# Fitting a minibinder to a mixed surface on phosphoglycerate mutase

A site that mixes nonpolar and charged groups poses a double problem: a binder must cover the greasy surface without stranding polar groups away from water. The site studied here, on phosphoglycerate mutase from Acidiphilium, was of this kind, with tryptophans, leucines and prolines lying among arginines and acidic residues.

Target sequence: MASPPCPLALIRHPQPAIAAGLCYGRLDIGLTPAGHAAITPIIAQLAGHPATLVLTSPAQRCRILAEALGAARGIPVETDPRLQELDFGAWEGVAWNDVPRAALDAWAASPETFAPPGGESGAALLARVTAAYHDCLIQKRPAIIVSHGGPLRLLIALANGTRPDLLTPAPPLGSITLIADPARSMPAG

Starting sequence of the 66-residue helical minibinder: MRKEFTEEQLRKISEAVTELYKKSDSQDVKPAYIFGEMVADADMAYSIYEAYLTPEELEKVEKKAE

Predicted complex (target, then binder):
């Protein structure tokens, strides 16, 4: 018999409870009432999925959904800090209009290496997300993964066997991306 | 006061910025596109477009969301 498949369901948390125009990644915000209301349909959509665990970002907006999924399905929920959104450091909670233009220009000029003060670079995000993806595949546990826009666009690329790119659009809030046969390619260098 | 857009409208605005970037190498449009994609969130991207695009450019991309 062939090895059992290791399908993944990749979920972006639903609507976060934060005002428009604010920067956030590590700021630990919850869900709006509409975000909470999205949980039941997400659970229903995944009812037939063979996942044996839920892996989640520790962020409140992810854990709320992940715990509901785990409870509804009777499977364990595990947190993995490598699934967190980009750490925006000193910019967390700041309106984007209040971030100095020169800092935004520096980031746009160096997308992979620039880090907001006290935060993390895009390269650091890619590295930790890649490690989490490979550990998930090595353990061969079909999983539901609950995370954020930044990590998920990278996870989707890795799972499809394409080169992850920091300029790829993130999936929509509350969306589910189903990967029946995630790619096992390792970046060789 | 910031105009109110749904997430679907914000994503359409981002698509319009991408199309504008393909047609132009202006000092305003290139960084708006690059940084708008990097933040990985449609609401944050719109705030970046407000910061970088001229009022004419912003109005143009906003009309594509209608």
């Amino acid at each position: 018999m062939a090895s059992p498949p290791c399908p993944l369901a990749l979920i972006r948390h639903p609507q976060p409870a934060i005002a428009a125009g604010l920067c956030y990644g590590r700021l630990d915000i919850g869900l709006t009432p509409a975000g909470h209301a999205a949980i039941t349909p997400i659970i229903a959509q995944l009812a037939g999925h063979p996942a044996t665990l839920v892996l989640t970002s520790p962020a409140q907006r992810c854990r709320i959904l992940a715990e509901a999924l785990g409870a509804a399905r009777g499977i364990p929920v595990e947190t993995d800090p490598r699934l967190q959104e980009l750490d925006f450091g000193a910019w967390e909670g700041v309106a984007w209009n209040d971030v100095p233009r020169a800092a935004l220009d520096a980031w746009a000029a160096s997308p992979e290496t620039f880090a907001p003060p006290g935060g993390e670079s895009g390269a650091a995000l890619l590295a930790r997300v890649t490690a989490a993806y490979h550990d998930c595949l090595i353990q061969k546990r079909p999983a539901i993964i609950v995370s954020h826009g930044g990590p998920l666009r990278l996870l989707i690329a890795l799972a499809n066997g394409t080169r992850p790119d920091l300029l790829t659009p993130a999936p929509p809030l509350g969306s589910i991306t189903l990967i029946a046969d995630p790619a096992r390619s390792m970046p060789a260098g | 006061m910031r105009k109110e857009f749904t997430e679907e409208q914000l994503r359409k605005i981002s698509e319009a910025v991408t199309e504008l970037y393909k047609k132009s190498d202006s000092q305003d449009v290139k960084p708006a596109y690059i940084f708008g994609e990097m933040v990985a969130d449609a609401d944050m991207a719109y705030s970046i477009y407000e910061a970088y695009l001229t009022p004419e450019e912003l109005e143009k991309v906003e009309k594509k969301a209608e």

Each design made one substitution in the incumbent, the best design up to that point, and was compared with it. All structures and effects on binding were computed, and none was confirmed by experiment.

## 1. M38Q

Much weaker binding was computed for M38Q. In the starting design, Met38 of binder helix 2 lay against the target's Trp107, Pro111 and Leu167, while its backbone hydrogen-bonded to target Arg153. The glutamine variant could not be placed reliably, so its contacts were unknown, although an amide plausibly suited these nonpolar neighbours less well than a thioether.

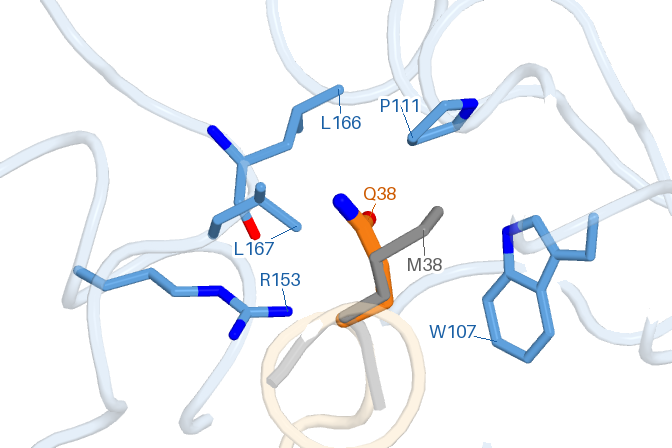
M38Q, with the old side chain in gray, the new one in orange, and target Trp107, Pro111, Arg153, Leu166 and Leu167 in blue. The close-ups each come from a single predicted structure, whose polar contacts are dashed; the discussion ignores those that don't recur across predictions.

## 2. Y52D

Binding was evaluated for Y52D, which was predicted to hurt it. Tyr52, in binder helix 3, rested on target Arg101 and Leu104 and hydrogen-bonded to both the side chain and backbone of Asp105. Aspartate exchanged all this for a salt bridge to Arg101, apparently too little compensation. The starting design remained the incumbent.

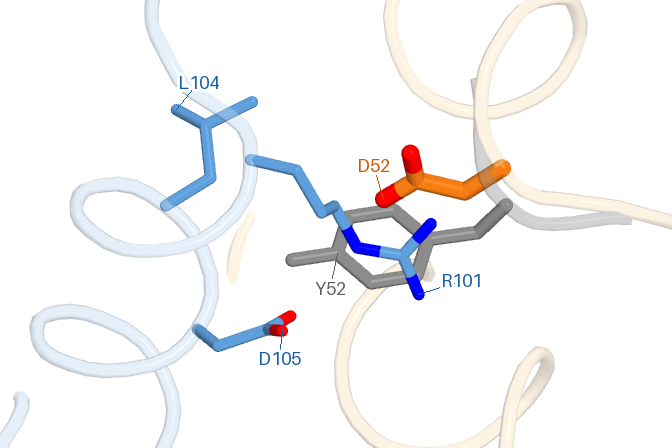
Y52D beside target Arg101, Leu104 and Asp105.

## 3. A51I

Against the incumbent, the A51I variant won by a wide margin on predicted affinity. Ala51 of helix 3 had offered only a backbone hydrogen bond to target Arg101, whereas isoleucine packed against Trp96, Arg101 and Leu104. Covering this largely nonpolar patch probably supplied the gain. Binder Asp41 also reached target Tyr24, and binder Met44 reached target Cys23, but both contacts had appeared in the losing design 2 as well. A51I was carried forward.

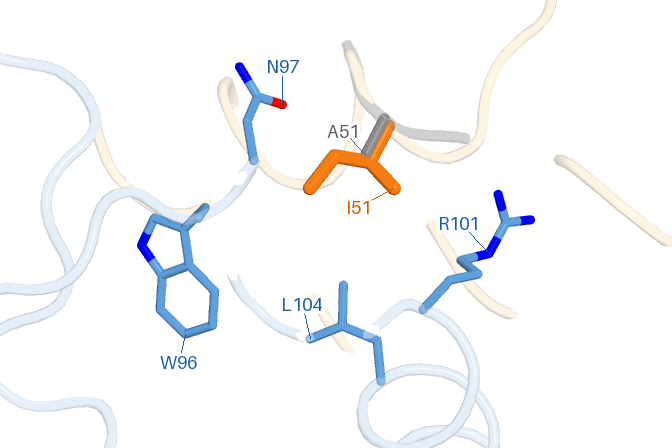
A51I with target Trp96, Asn97, Arg101 and Leu104.

## 4. I51F

For I51F, the prediction was reduced binding. Phenylalanine kept the contacts with target Arg101 and Leu104 but lost Trp96. The flat ring seemed to fit the patch less well than a branched aliphatic group, suggesting that shape mattered as well as bulk. Ile51 stayed.

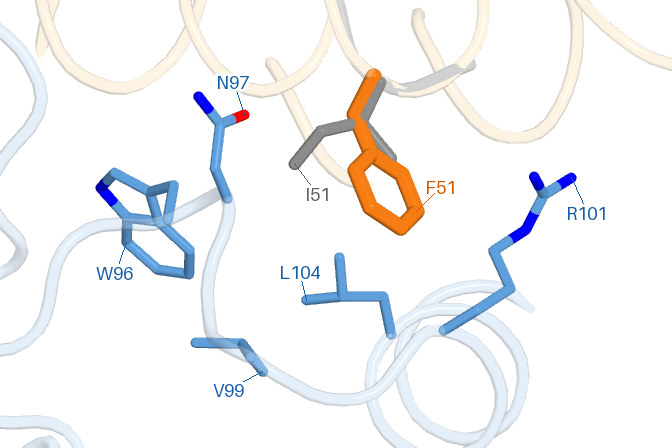
I51F among target Trp96, Asn97, Val99, Arg101 and Leu104.

## 5. E37H

Essentially unaltered binding was computed for E37H. At this helix 2 position, histidine preserved the backbone hydrogen bond to target Arg153 and the packing against Leu167, giving up only Pro169. A main-chain bond does not require a particular side chain, which may explain the tolerance. The incumbent kept Glu37.

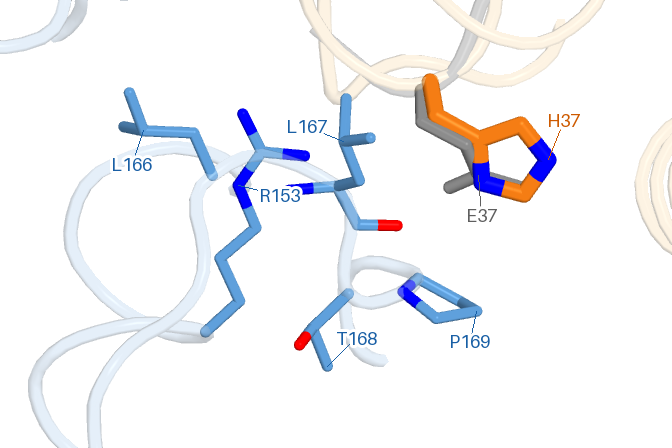
E37H near target Arg153, Leu167 and Pro169.

## 6. M38W

On evaluation, M38W hurt predicted binding and was set aside. In the incumbent, Met38 touched target Trp107, Pro111, Leu166 and Leu167. Tryptophan reached Leu86 and Phe88 and hydrogen-bonded to the Pro111 backbone, but no longer packed against Pro111 or Leu167. The rigid indole probably fitted this pocket less comfortably than flexible methionine, despite its new partners.

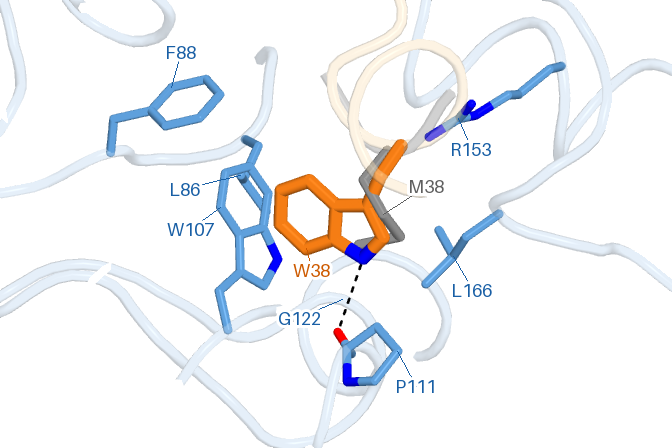
M38W with target Leu86, Phe88, Trp107, Pro111, Arg153 and Leu166.

## 7. V39N

The V39N variant lost heavily to the incumbent on predicted affinity. Val39 of helix 2 had leaned on target Trp96, while asparagine merely grazed Arg153. Nearby packing suffered too, as binder Phe35, Met38 and Met44 lost target Trp96, Leu166 and Cys23, respectively. A polar amide within this nonpolar cluster appeared to disturb the seating of the binder.

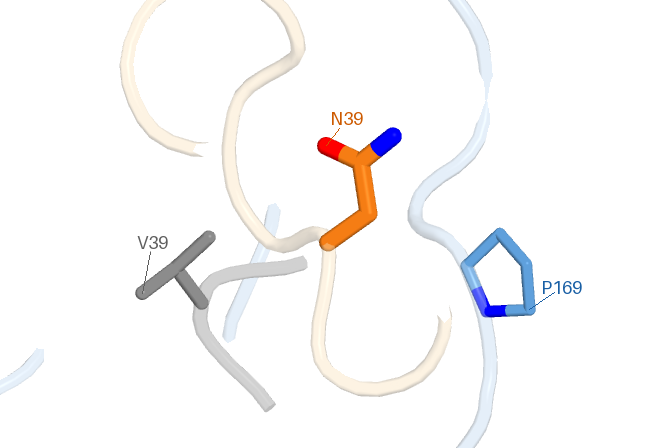
V39N near target Pro169, with the old binder superimposed on the new pose.

## 8. A40Y

The prediction for A40Y was sharply reduced binding. Ala40, in the loop between binder helices 2 and 3, sat against target Gly149 and made a backbone hydrogen bond to Arg12. Tyrosine lost that bond, although it hydrogen-bonded to Glu85 and the Tyr24 backbone and touched Glu85, Phe88, Gly149 and Gly150. Binder Met44 meanwhile lost target Cys23 and Phe88, suggesting that the ring found room at its neighbours' expense.

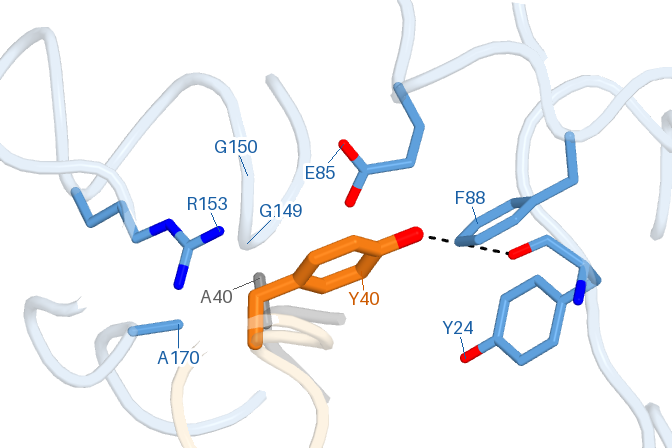
A40Y among target Tyr24, Glu85, Phe88, Gly149 and Gly150.

## 9. Y52D with Ile51 present

Much weaker binding was computed for Y52D in the Ile51 background. Aspartate again formed a salt bridge with target Arg101 and surrendered the tyrosine's contacts with Leu104 and Asp105. The penalty was larger than in design 2, and both results suggested that a charge pair could not replace a ring that packed and hydrogen-bonded at once.

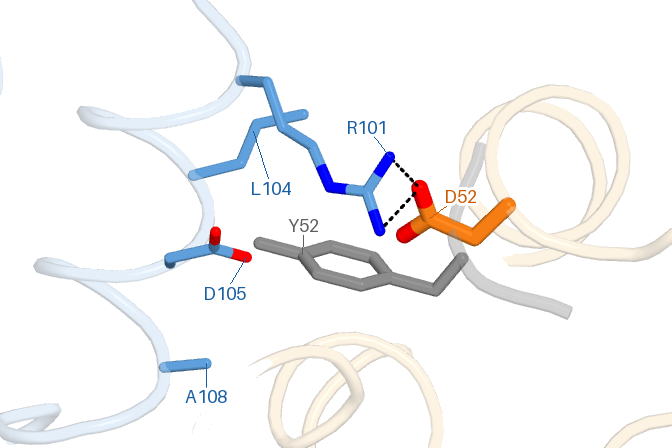
Y52D with target Arg101, Leu104, Asp105 and Ala108.

## 10. A40K

Binding was evaluated for A40K, which was predicted to hurt it severely. No dependable pose emerged to show what replaced alanine's contacts with target Arg12 and Gly149. Together with A40Y, the result pointed to a shortage of space, perhaps aggravated here by a positive charge near the target's arginines. Ala40 was retained.

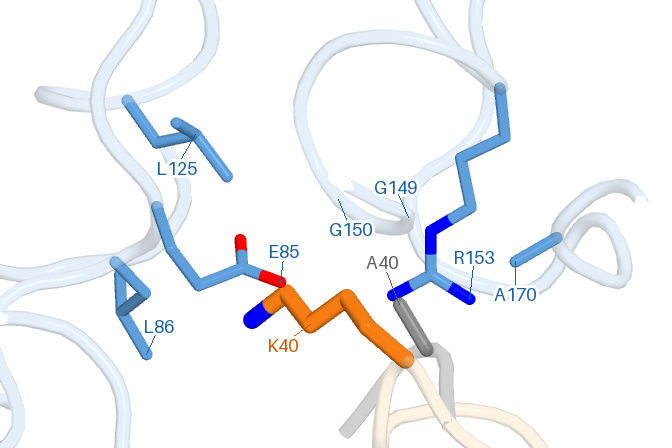
A40K with target Glu85, Leu86, Gly149, Gly150 and Arg153.

## 11. Y33M

Against the incumbent, the Y33M variant lost by a wide margin on modelled affinity. Tyr33 of helix 2 only brushed target Leu167, and methionine made no consistent contact. Binder Met44 lost target Cys23 and Phe88, but the contacts at position 33 did not explain so large an effect. Tyrosine may have supported the binder's own fold, and it stayed.

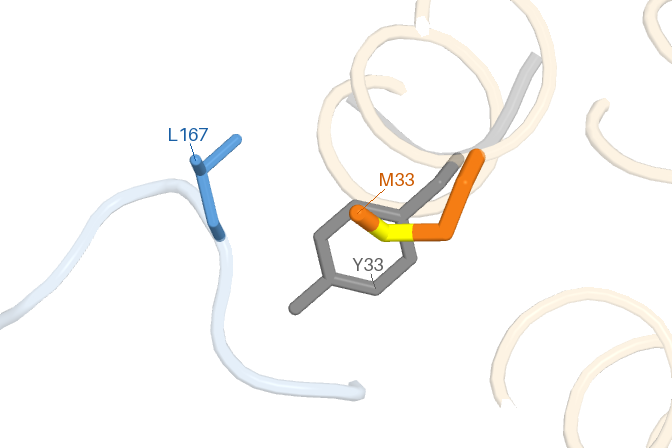
Y33M beside target Leu167.

## 12. P31N

For P31N, the prediction was enhanced binding. Pro31 of helix 2 had scarcely reached target Ala108, whereas asparagine packed against it, with no contact changes elsewhere. The closer fit may have helped, as may relief from proline's constraint on the helical backbone. Asn31 joined Ile51 in the incumbent.

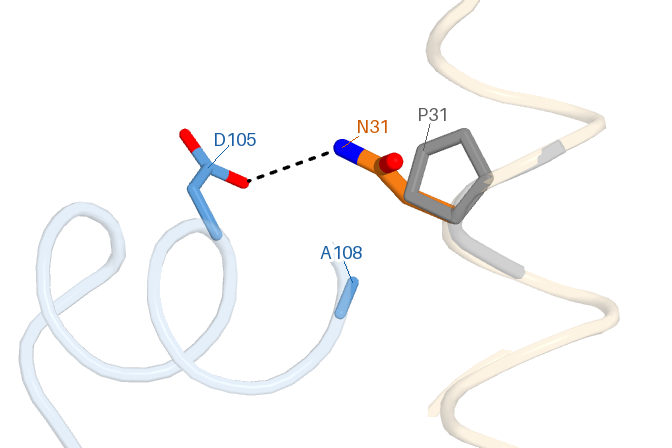
P31N near target Asp105 and Ala108.

## 13. M38K

Much weaker binding was computed for M38K. Lysine kept the backbone hydrogen bond to target Arg153 and the contact with Leu167, but lost Trp107, Pro111 and Leu166. Although long and flexible like methionine, it ends in a charge that was presumably costly to bury in a nonpolar pocket beside an arginine.

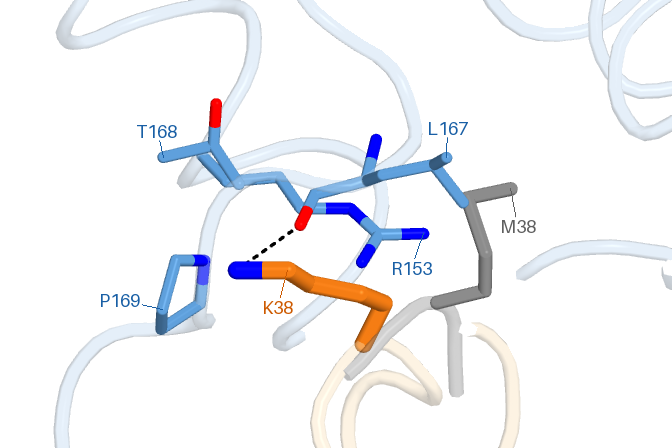
M38K near target Arg153, Leu167, Thr168 and Pro169, with the old binder superimposed on the new pose.

## 14. M38Q with Asn31 and Ile51 present

Evaluated in this later background, M38Q hurt predicted binding, though less than in design 1. This time a pose was available: glutamine held target Pro111, Leu167 and the backbone bond to Arg153, but not Trp107 or Leu166. A similar length did not seem to make up for a polar tip, and Met38 remained.

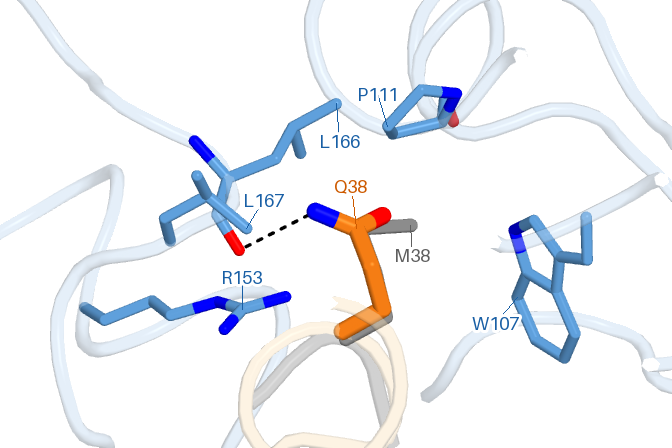
M38Q among target Trp107, Pro111, Arg153, Leu166 and Leu167.

## 15. D41N

The D41N variant lost to the incumbent on predicted affinity. Asp41, in the binder loop, formed a salt bridge with target Arg12 and a hydrogen bond with Tyr24. Asparagine kept only the latter, and binder Ala40 also lost its backbone bond to Arg12. Because the two side chains are nearly the same shape, the missing charge was the likeliest cause.

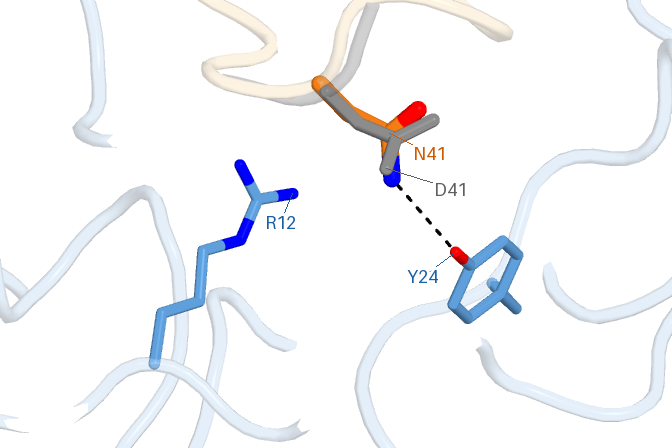
D41N with target Arg12 and Tyr24.

## 16. I34V

The prediction for I34V was little or no change in binding. Valine, like isoleucine at this helix 2 position, touched target Ala108 and Pro111, so the extra carbon appeared dispensable. Binder Glu7 gained a hydrogen bond to the backbone of target Leu173, and binder Asp41 gained packing against target Tyr24, without evident benefit. Ile34 was kept.

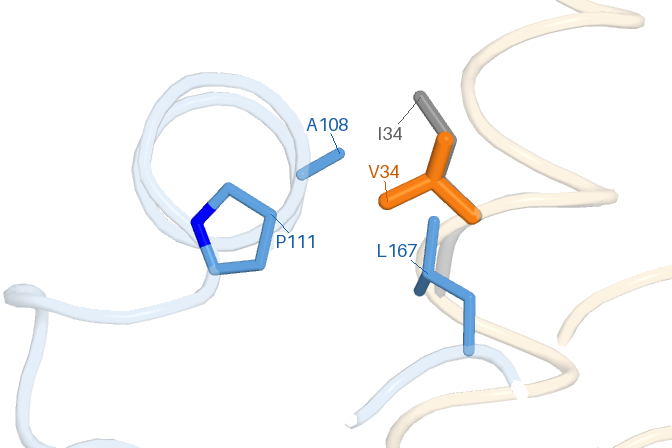
I34V beside target Ala108, Pro111 and Leu167.

## 17. F35L

Tighter binding was computed for F35L. Phe35 of helix 2 had touched target Trp96, Leu104 and Trp107, and leucine exchanged Trp96 for Ala108. Binder Val39 now reached Trp107, while binder Ile34 lost Ala108. The smaller side chain may have let the helix settle more snugly. The Glu7 and Asp41 contacts of design 16 also returned, but had brought no clear advantage there. F35L was carried forward.

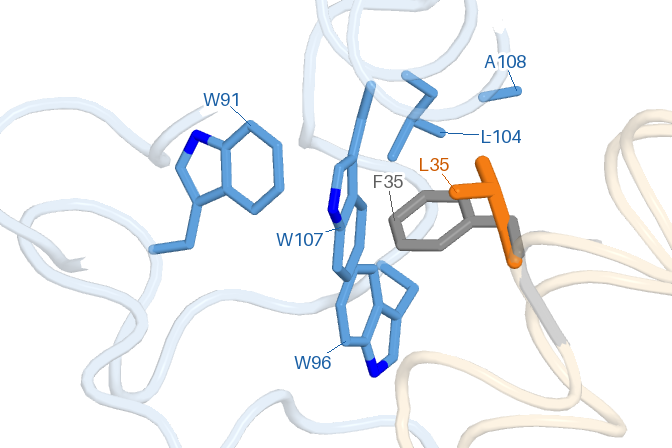
F35L among target Trp91, Trp96, Leu104, Trp107 and Ala108.

## What the target favored

The best design combined P31N, F35L and A51I. Its predicted binding was far better than that of the starting design, and its interface was modelled with confidence.

Final sequence: MRKEFTEEQLRKISEAVTELYKKSDSQDVKNAYILGEMVADADMAYSIYEIYLTPEELEKVEKKAE

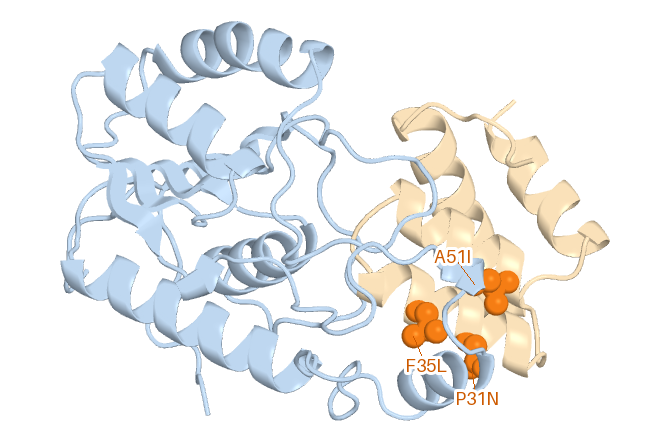
The final complex, with the target in pale blue, the binder in pale orange, and the side chains changed by P31N, F35L and A51I as orange spheres.

The predictions favored a nonpolar core of moderately sized aliphatic side chains. Binder Ile51 covered target Trp96 and Leu104, Leu35 lay against Leu104, Trp107 and Ala108, and Val39 spanned Trp96 and Trp107. At binder position 38, methionine suited the pocket of target Trp107, Pro111, Leu166 and Leu167 better than the polar, charged and bulkier residues tried.

Around that core, they favored a small residue at binder position 40, a carboxylate at 41 facing target Arg12, and a tyrosine at 52 that could both pack and hydrogen-bond to target Asp105. Asparagine was preferred to proline at 31, and tyrosine to methionine at 33, while positions 34 and 37 each tolerated the one alternative tested.

The changes to avoid, on these predictions, were polar side chains at 38 or 39, large ones at 40, aromatic rings in place of the aliphatic residues at 35, 38 or 51, removal of the charge at 41, and the exchange of Tyr52 for a lone salt bridge.